Engineer: The target is small ribosomal subunit protein bS6 from Thermotogota: MKRIYEVMFIVSPELSEEARNAEVEKVKSWIEEKVGGEIEHWERWGMRKLAYRTHQGYTEGDYAWGIFKAEPDKVNELDGLFRINSQNTFRWQVFRREDLEKAEKNKAKKAEETQEVIVEEPVAADEE

The starting design is a 74-residue minibinder: SRARREALEMLRAALRQNALERLRFMIGDPRRVERLYRRFLRLLDRGDLEAAAEVLGPAGRSFYRYFRERFLDQ

Here is the predicted structure of the unmutated complex.
Amino acid sequence: MKRIYEVMFIVSPELSEEARNAEVEKVKSWIEEKVGGEIEHWERWGMRKLAYRTHQGYTEGDYAWGIFKAEPDKVNELDGLFRINSQNTFRWQVFRREDLEKAEKNKAKKAEETQEVIVEEPVAADEE
Amino acid sequence: SRARREALEMLRAALRQNALERLRFMIGDPRRVERLYRRFLRLLDRGDLEAAAEVLGPAGRSFYRYFRERFLDQ
Repeated sequence: MKRIYEVMFIVSPELSEEARNAEVEKVKSWIEEKVGGEIEHWERWGMRKLAYRTHQGYTEGDYAWGIFKAEPDKVNELDGLFRINSQNTFRWQVFRREDLEKAEKNKAKKAEETQEVIVEEPVAADEE
Repeated sequence: SRARREALEMLRAALRQNALERLRFMIGDPRRVERLYRRFLRLLDRGDLEAAAEVLGPAGRSFYRYFRERFLDQ
């Protein structure tokens, strides 16, 4: 059963803008190709100051955010990919959005209820 | 409509889910996180969901827009 996940990650400010764009595309490919996930939404929040200093000494980072659907056991592979690539994408968080799963199920159920309502046409179409 | 009221209540719950963790990820400074989280909760309790989302910064704004487009404005 596929679940809904949210991902947020920060790309190294040491990389050029072009290299940071490539890193974001790499994460998208991990989700789609290695995890087998389906991206529902994707955004860049851009370079932002950090309120803390990393052990690399960064004071800023390039943020990205997305929502995707995936099998839970496959999502664990994503964490491993982030860890291997942590020099380029130095912070990440993935968590399940059960609230969105509930909202999607509720929307689908109401759509089915609407489709199941049969509007009878008037039989009074002139039999005279 | 009842469907719209239900979706708005779901949005309120969704904004609250992991809001503190998001603030910690984005901000880091525990004093600022606590001040923002208290402001967020006050706005959320008053039903001002858009203003509550703005307190969370890009994480809140992006999620609020996404949820509305997906579940409210359709």

How does it sit?

Analyst: All structures and outcomes here come from computed predictions, not measurements. On binder helix 1, F25 lies against the target's M8, I10, Y63, R91, W92 and Q93, while R22 pairs with target E6. On helix 4, S62 hydrogen-bonds to target E43 and W45, and F63, Y66, F67 and F71 gather around target L100.

Engineer: What does Y66W do?

Analyst: It gives a predicted loss. Tryptophan touches target H41, I67 and L100 as tyrosine does, but helix 1 loses some packing. The larger ring may shift the binder.

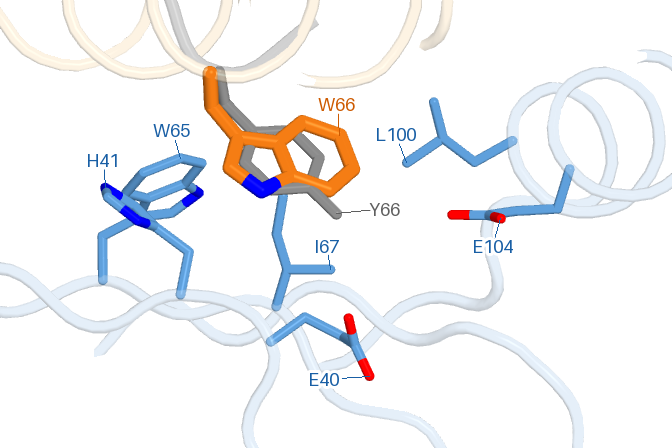
Y66W near target H41, I67 and L100, with the old side chain gray, the new one orange and target residues blue. Only one of the repeated predictions is pictured each time, with dashes for its possible hydrogen bonds; some don't hold up in repeat predictions, and the text doesn't count them.

Engineer: And M10A+I27G?

Analyst: The prediction is essentially unchanged. Alanine gives up methionine's packing against target K102, A103 and N106, which suggests it is dispensable. Loop position 27 only grazes the target either way.

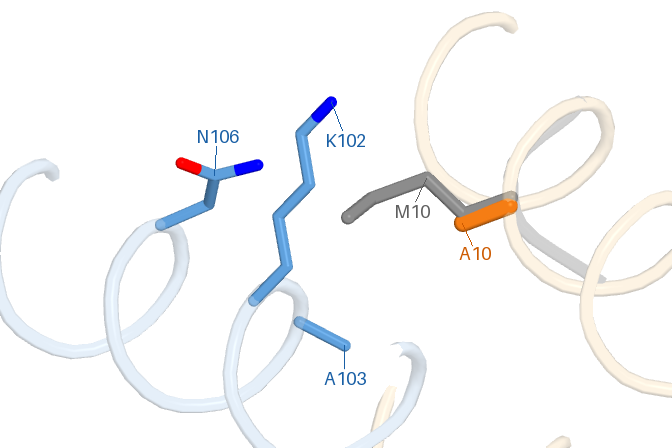
M10A beside target K102, A103 and N106.

Engineer: What about E21D+F71Y?

Analyst: That design comes out about level. Either acid at 21 merely brushes target Q93. Tyrosine keeps the ring's packing and adds a hydrogen bond to target E104, without evident benefit.

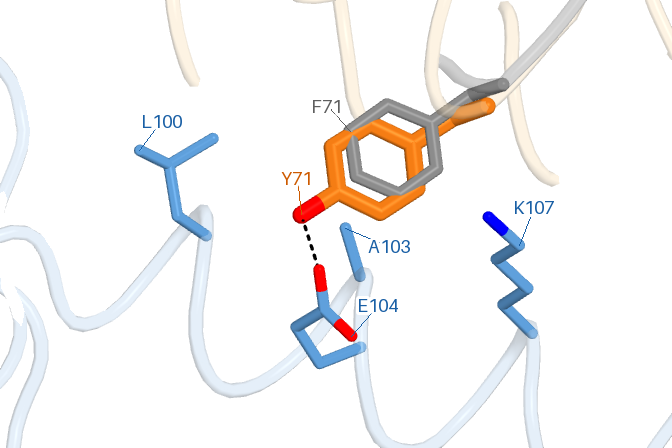
F71Y with target L100, A103, E104 and K107.

Engineer: How does M26F fare?

Analyst: There is no clear gain or loss. Phenylalanine retains target W45 and Y63, reaches M8 and forms a backbone hydrogen bond with A51. Elsewhere, binder E6 loses its salt bridge to target K110.

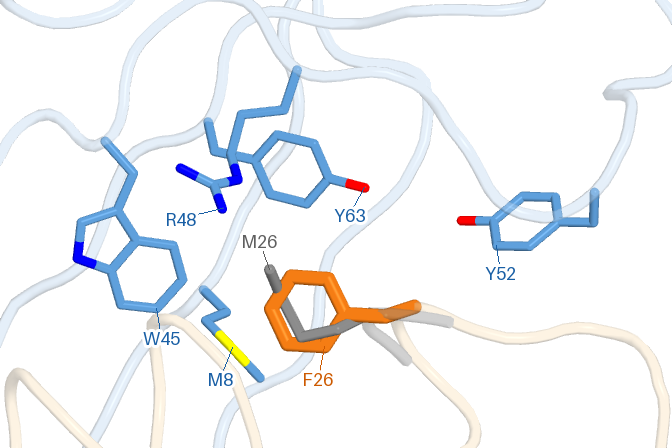
M26F among target M8, W45 and Y63.

Engineer: And F25R+M26V?

Analyst: A predicted loss. Arginine stays near target R91 and Q93 but leaves M8, I10, Y63 and W92, while the shorter valine loses target W45 and Y63. Poorer hydrophobic coverage is the likely cause, though either change could contribute.

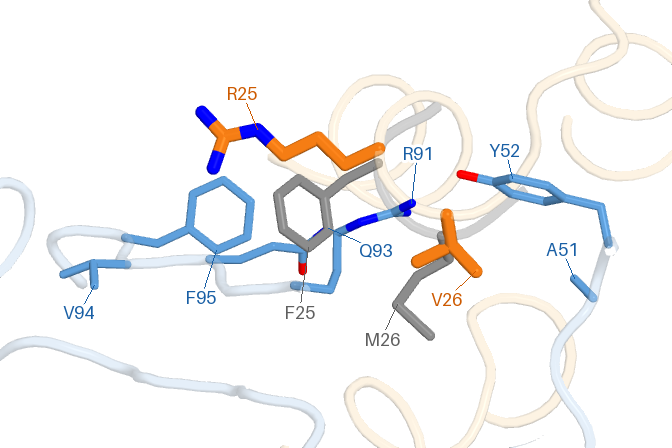
F25R+M26V near target A51, R91, Q93 and F95, with the old binder laid onto the new pose.

Engineer: What happens with Q17N+F71E?

Analyst: It roughly ties, so the start remains the incumbent. Asparagine hydrogen-bonds to target D99, where glutamine only rests against it. Glutamate surrenders the ring's packing along the target helix, so either that packing matters little or the changes offset each other.

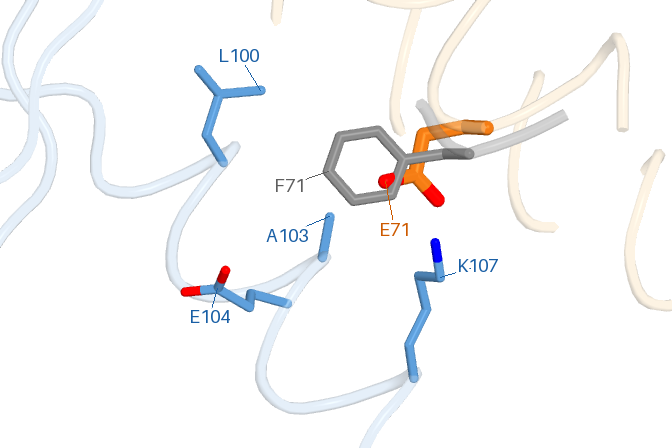
F71E beside target L100, A103, E104 and K107.

Engineer: What does E21R do?

Analyst: It brings a predicted gain and becomes the incumbent. Where glutamate hardly reaches the target, arginine lies against its Q93 and F95, and binder N18 gains a hydrogen bond to target D99. The longer side chain probably helps through packing, since it makes no salt bridge here.

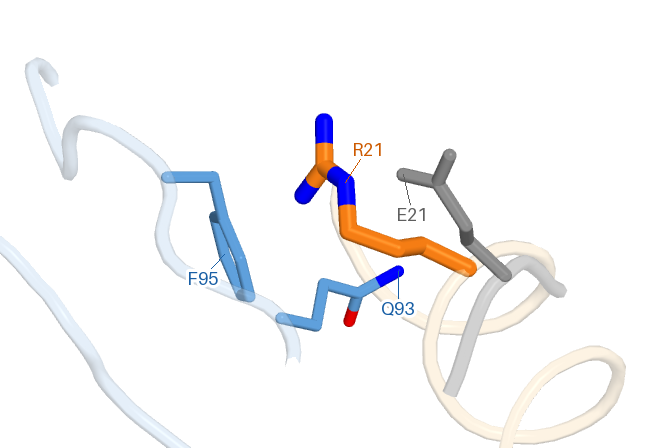
E21R with target Q93 and F95.

Engineer: And A14F+F25K on that incumbent?

Analyst: The predicted loss is large. Position 14 still touches target D99, but lysine keeps only Q93 from the target patch that F25 covers, and neighbouring binder residues lose packing too. As with arginine, this suggests that a flexible, charged chain replaces the ring poorly, although neither design isolates it.

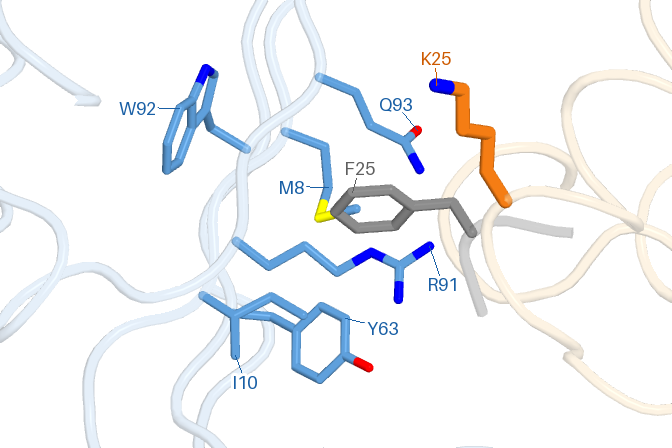
F25K among target M8, I10, Y63, R91, W92 and Q93.

Engineer: How about M10Y+F67W?

Analyst: The prediction hardly moves. Tyrosine adds target N106 to methionine's contacts, while tryptophan keeps target A103 but loses L100. Extra bulk against this helix seems to offer little.

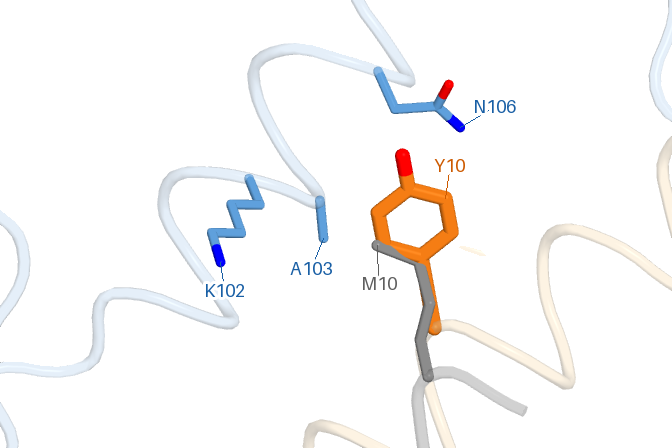
M10Y beside target K102, A103 and N106.

Engineer: What comes of Q17N+R22K?

Analyst: A predicted gain, and both changes carry forward. Asparagine turns a glancing contact with target D99 into a hydrogen bond. Lysine preserves the salt bridge to target E6 and adds packing against F95. Q17N also appears in an earlier tie, so the credit cannot be assigned.

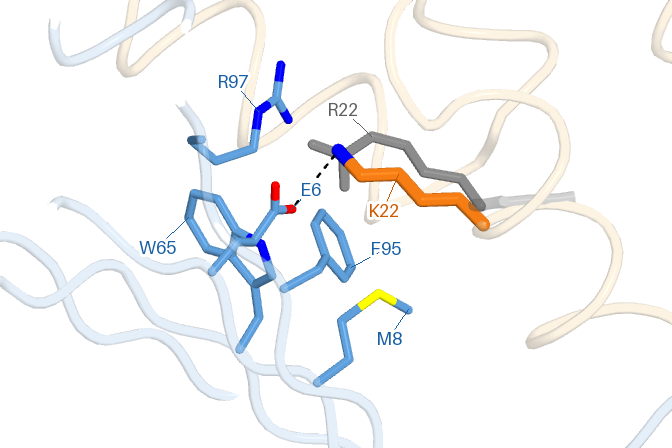
R22K near target E6, F95 and R97.

Engineer: And S62L+F71L?

Analyst: This design shows a large predicted loss. Leucine at 62 still touches target E43, W45 and W65 but cannot make serine's hydrogen bonds, and leucine at 71 loses target K107. Because other designs tolerate changes at 71, position 62 is the likelier cause.

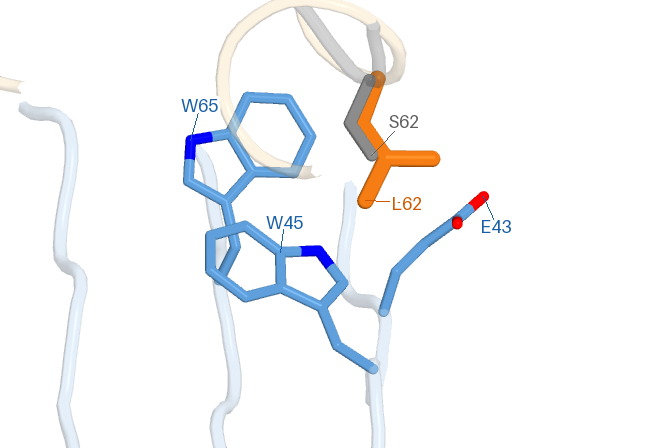
S62L with target E43, W45 and W65.

Engineer: What about K22Y+A59P?

Analyst: The pair yields a predicted gain and joins the incumbent. Lysine pairs with target E6 but sits near the positive R97; tyrosine hydrogen-bonds to both and rests against target M8. Proline on helix 4 keeps target W45 and also reaches M8. Binder R21 now forms a salt bridge to target E6 and a hydrogen bond to Q93. Less repulsion and fuller packing may both contribute.

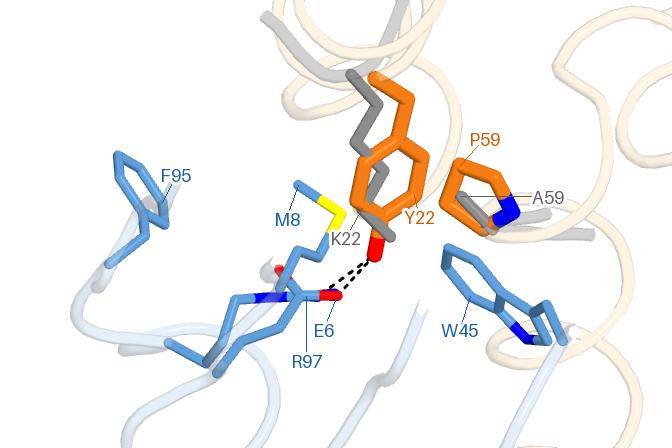
K22Y+A59P among target E6, M8, W45, F95 and R97.

Engineer: How does Y22R+F71Y compare?

Analyst: It is a predicted loss. Arginine pairs with target E6, but abandons M8 and puts positive charge back beside R97, while binder R21 loses its salt bridge. Y71 again hydrogen-bonds to target E104. Its earlier appearance in a tie points toward position 22.

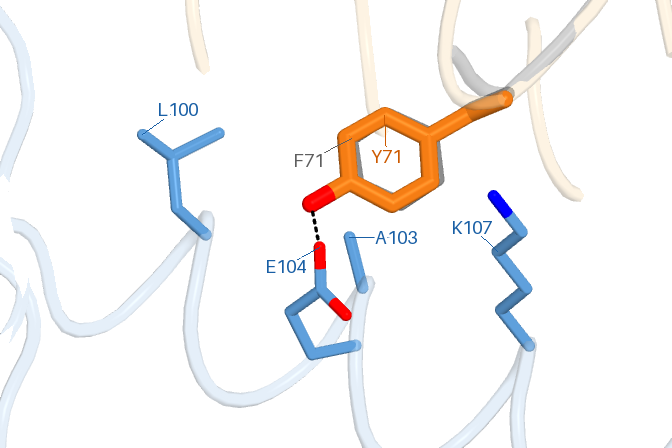
F71Y beside target L100, A103, E104 and K107.

Engineer: And S62N+R70K?

Analyst: A large predicted loss follows. Asparagine, though polar, loses the hydrogen bonds to target E43 and W45, as leucine does. Lysine keeps the salt bridge to target E104 and adds one to E40, but approaches the target's positive K69. Serine's small size and hydroxyl placement probably matter, though neither replacement comes alone.

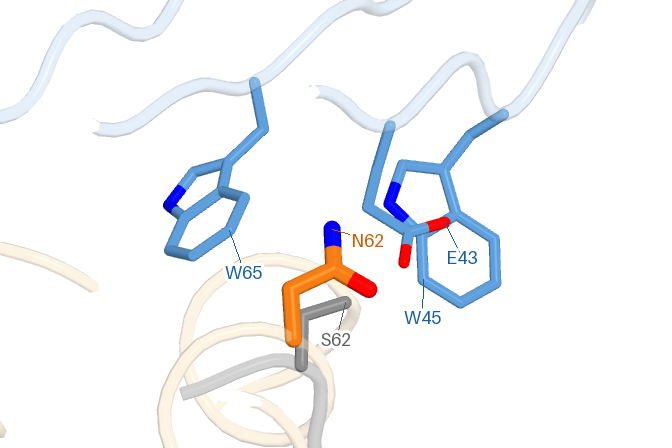
S62N with target E43, W45 and W65.

Engineer: What does R21V+Y66S do?

Analyst: It produces a predicted loss. Valine retains target F95 but loses E6 and Q93. Serine retains target H41 but loses W65, I67 and L100. Both shorter side chains give up contacts, so either could be responsible.

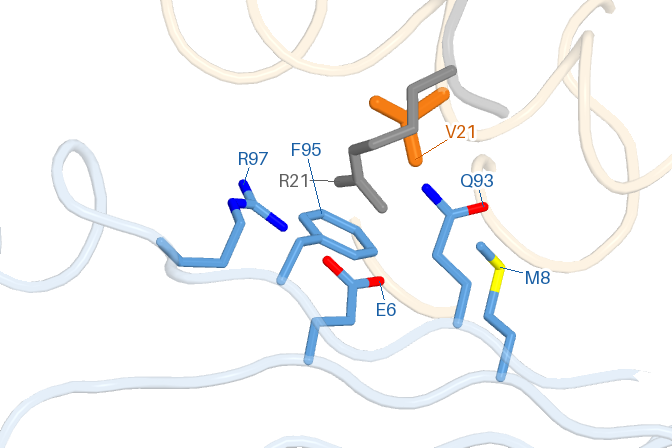
R21V near target E6, Q93 and F95.

Engineer: And G47R+F71Y?

Analyst: The outcome is about even, and the incumbent stays. Loop position 47 makes no lasting target contact with either residue. Tyrosine's hydrogen bond to target E104 again brings no evident advantage.

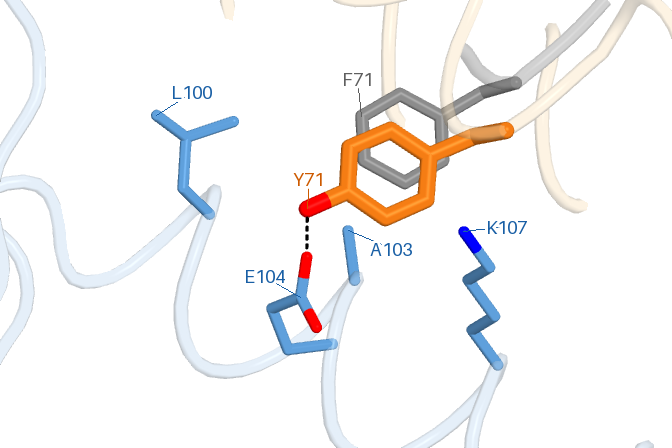
F71Y against target L100, A103, E104 and K107.

Engineer: Which design is best overall?

Analyst: The one carrying Q17N+E21R+R22Y+A59P, a large predicted gain over the start, with a confidently modelled interface: SRARREALEMLRAALRNNALRYLRFMIGDPRRVERLYRRFLRLLDRGDLEAAAEVLGPPGRSFYRYFRERFLDQ

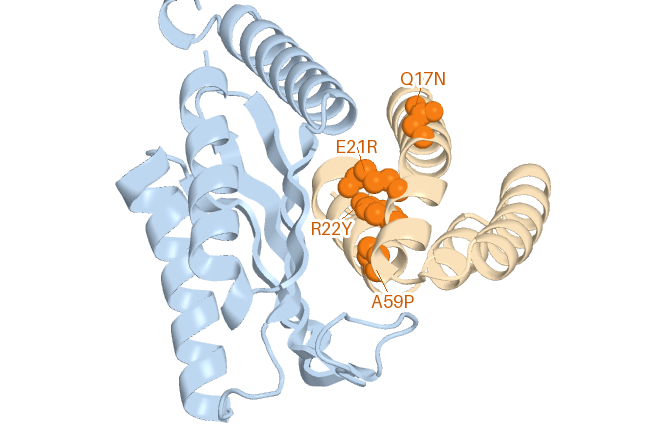
The final complex, with the target pale blue, the binder pale orange and side chains that differ from the start as orange spheres.

Engineer: What does this target want from a binder?

Analyst: The predictions favor phenylalanine at binder position 25, covering the target's hydrophobic patch around M8, I10 and Y63, and serine at 62, hydrogen-bonding to target E43 and W45. They favor a long arginine at 21 beside a neutral tyrosine at 22, together engaging target E6, Q93, F95 and R97. Tyrosine suits 66, while asparagine at 17 and proline at 59 accompany gains without being isolated.

They disfavor positive side chains at 25, larger ones at 62, tryptophan and possibly serine at 66, and a return to positive charge at 22, though much of this rests on paired changes. Extra bulk at 10 and 67, or a hydroxyl at 71, offers little predicted benefit.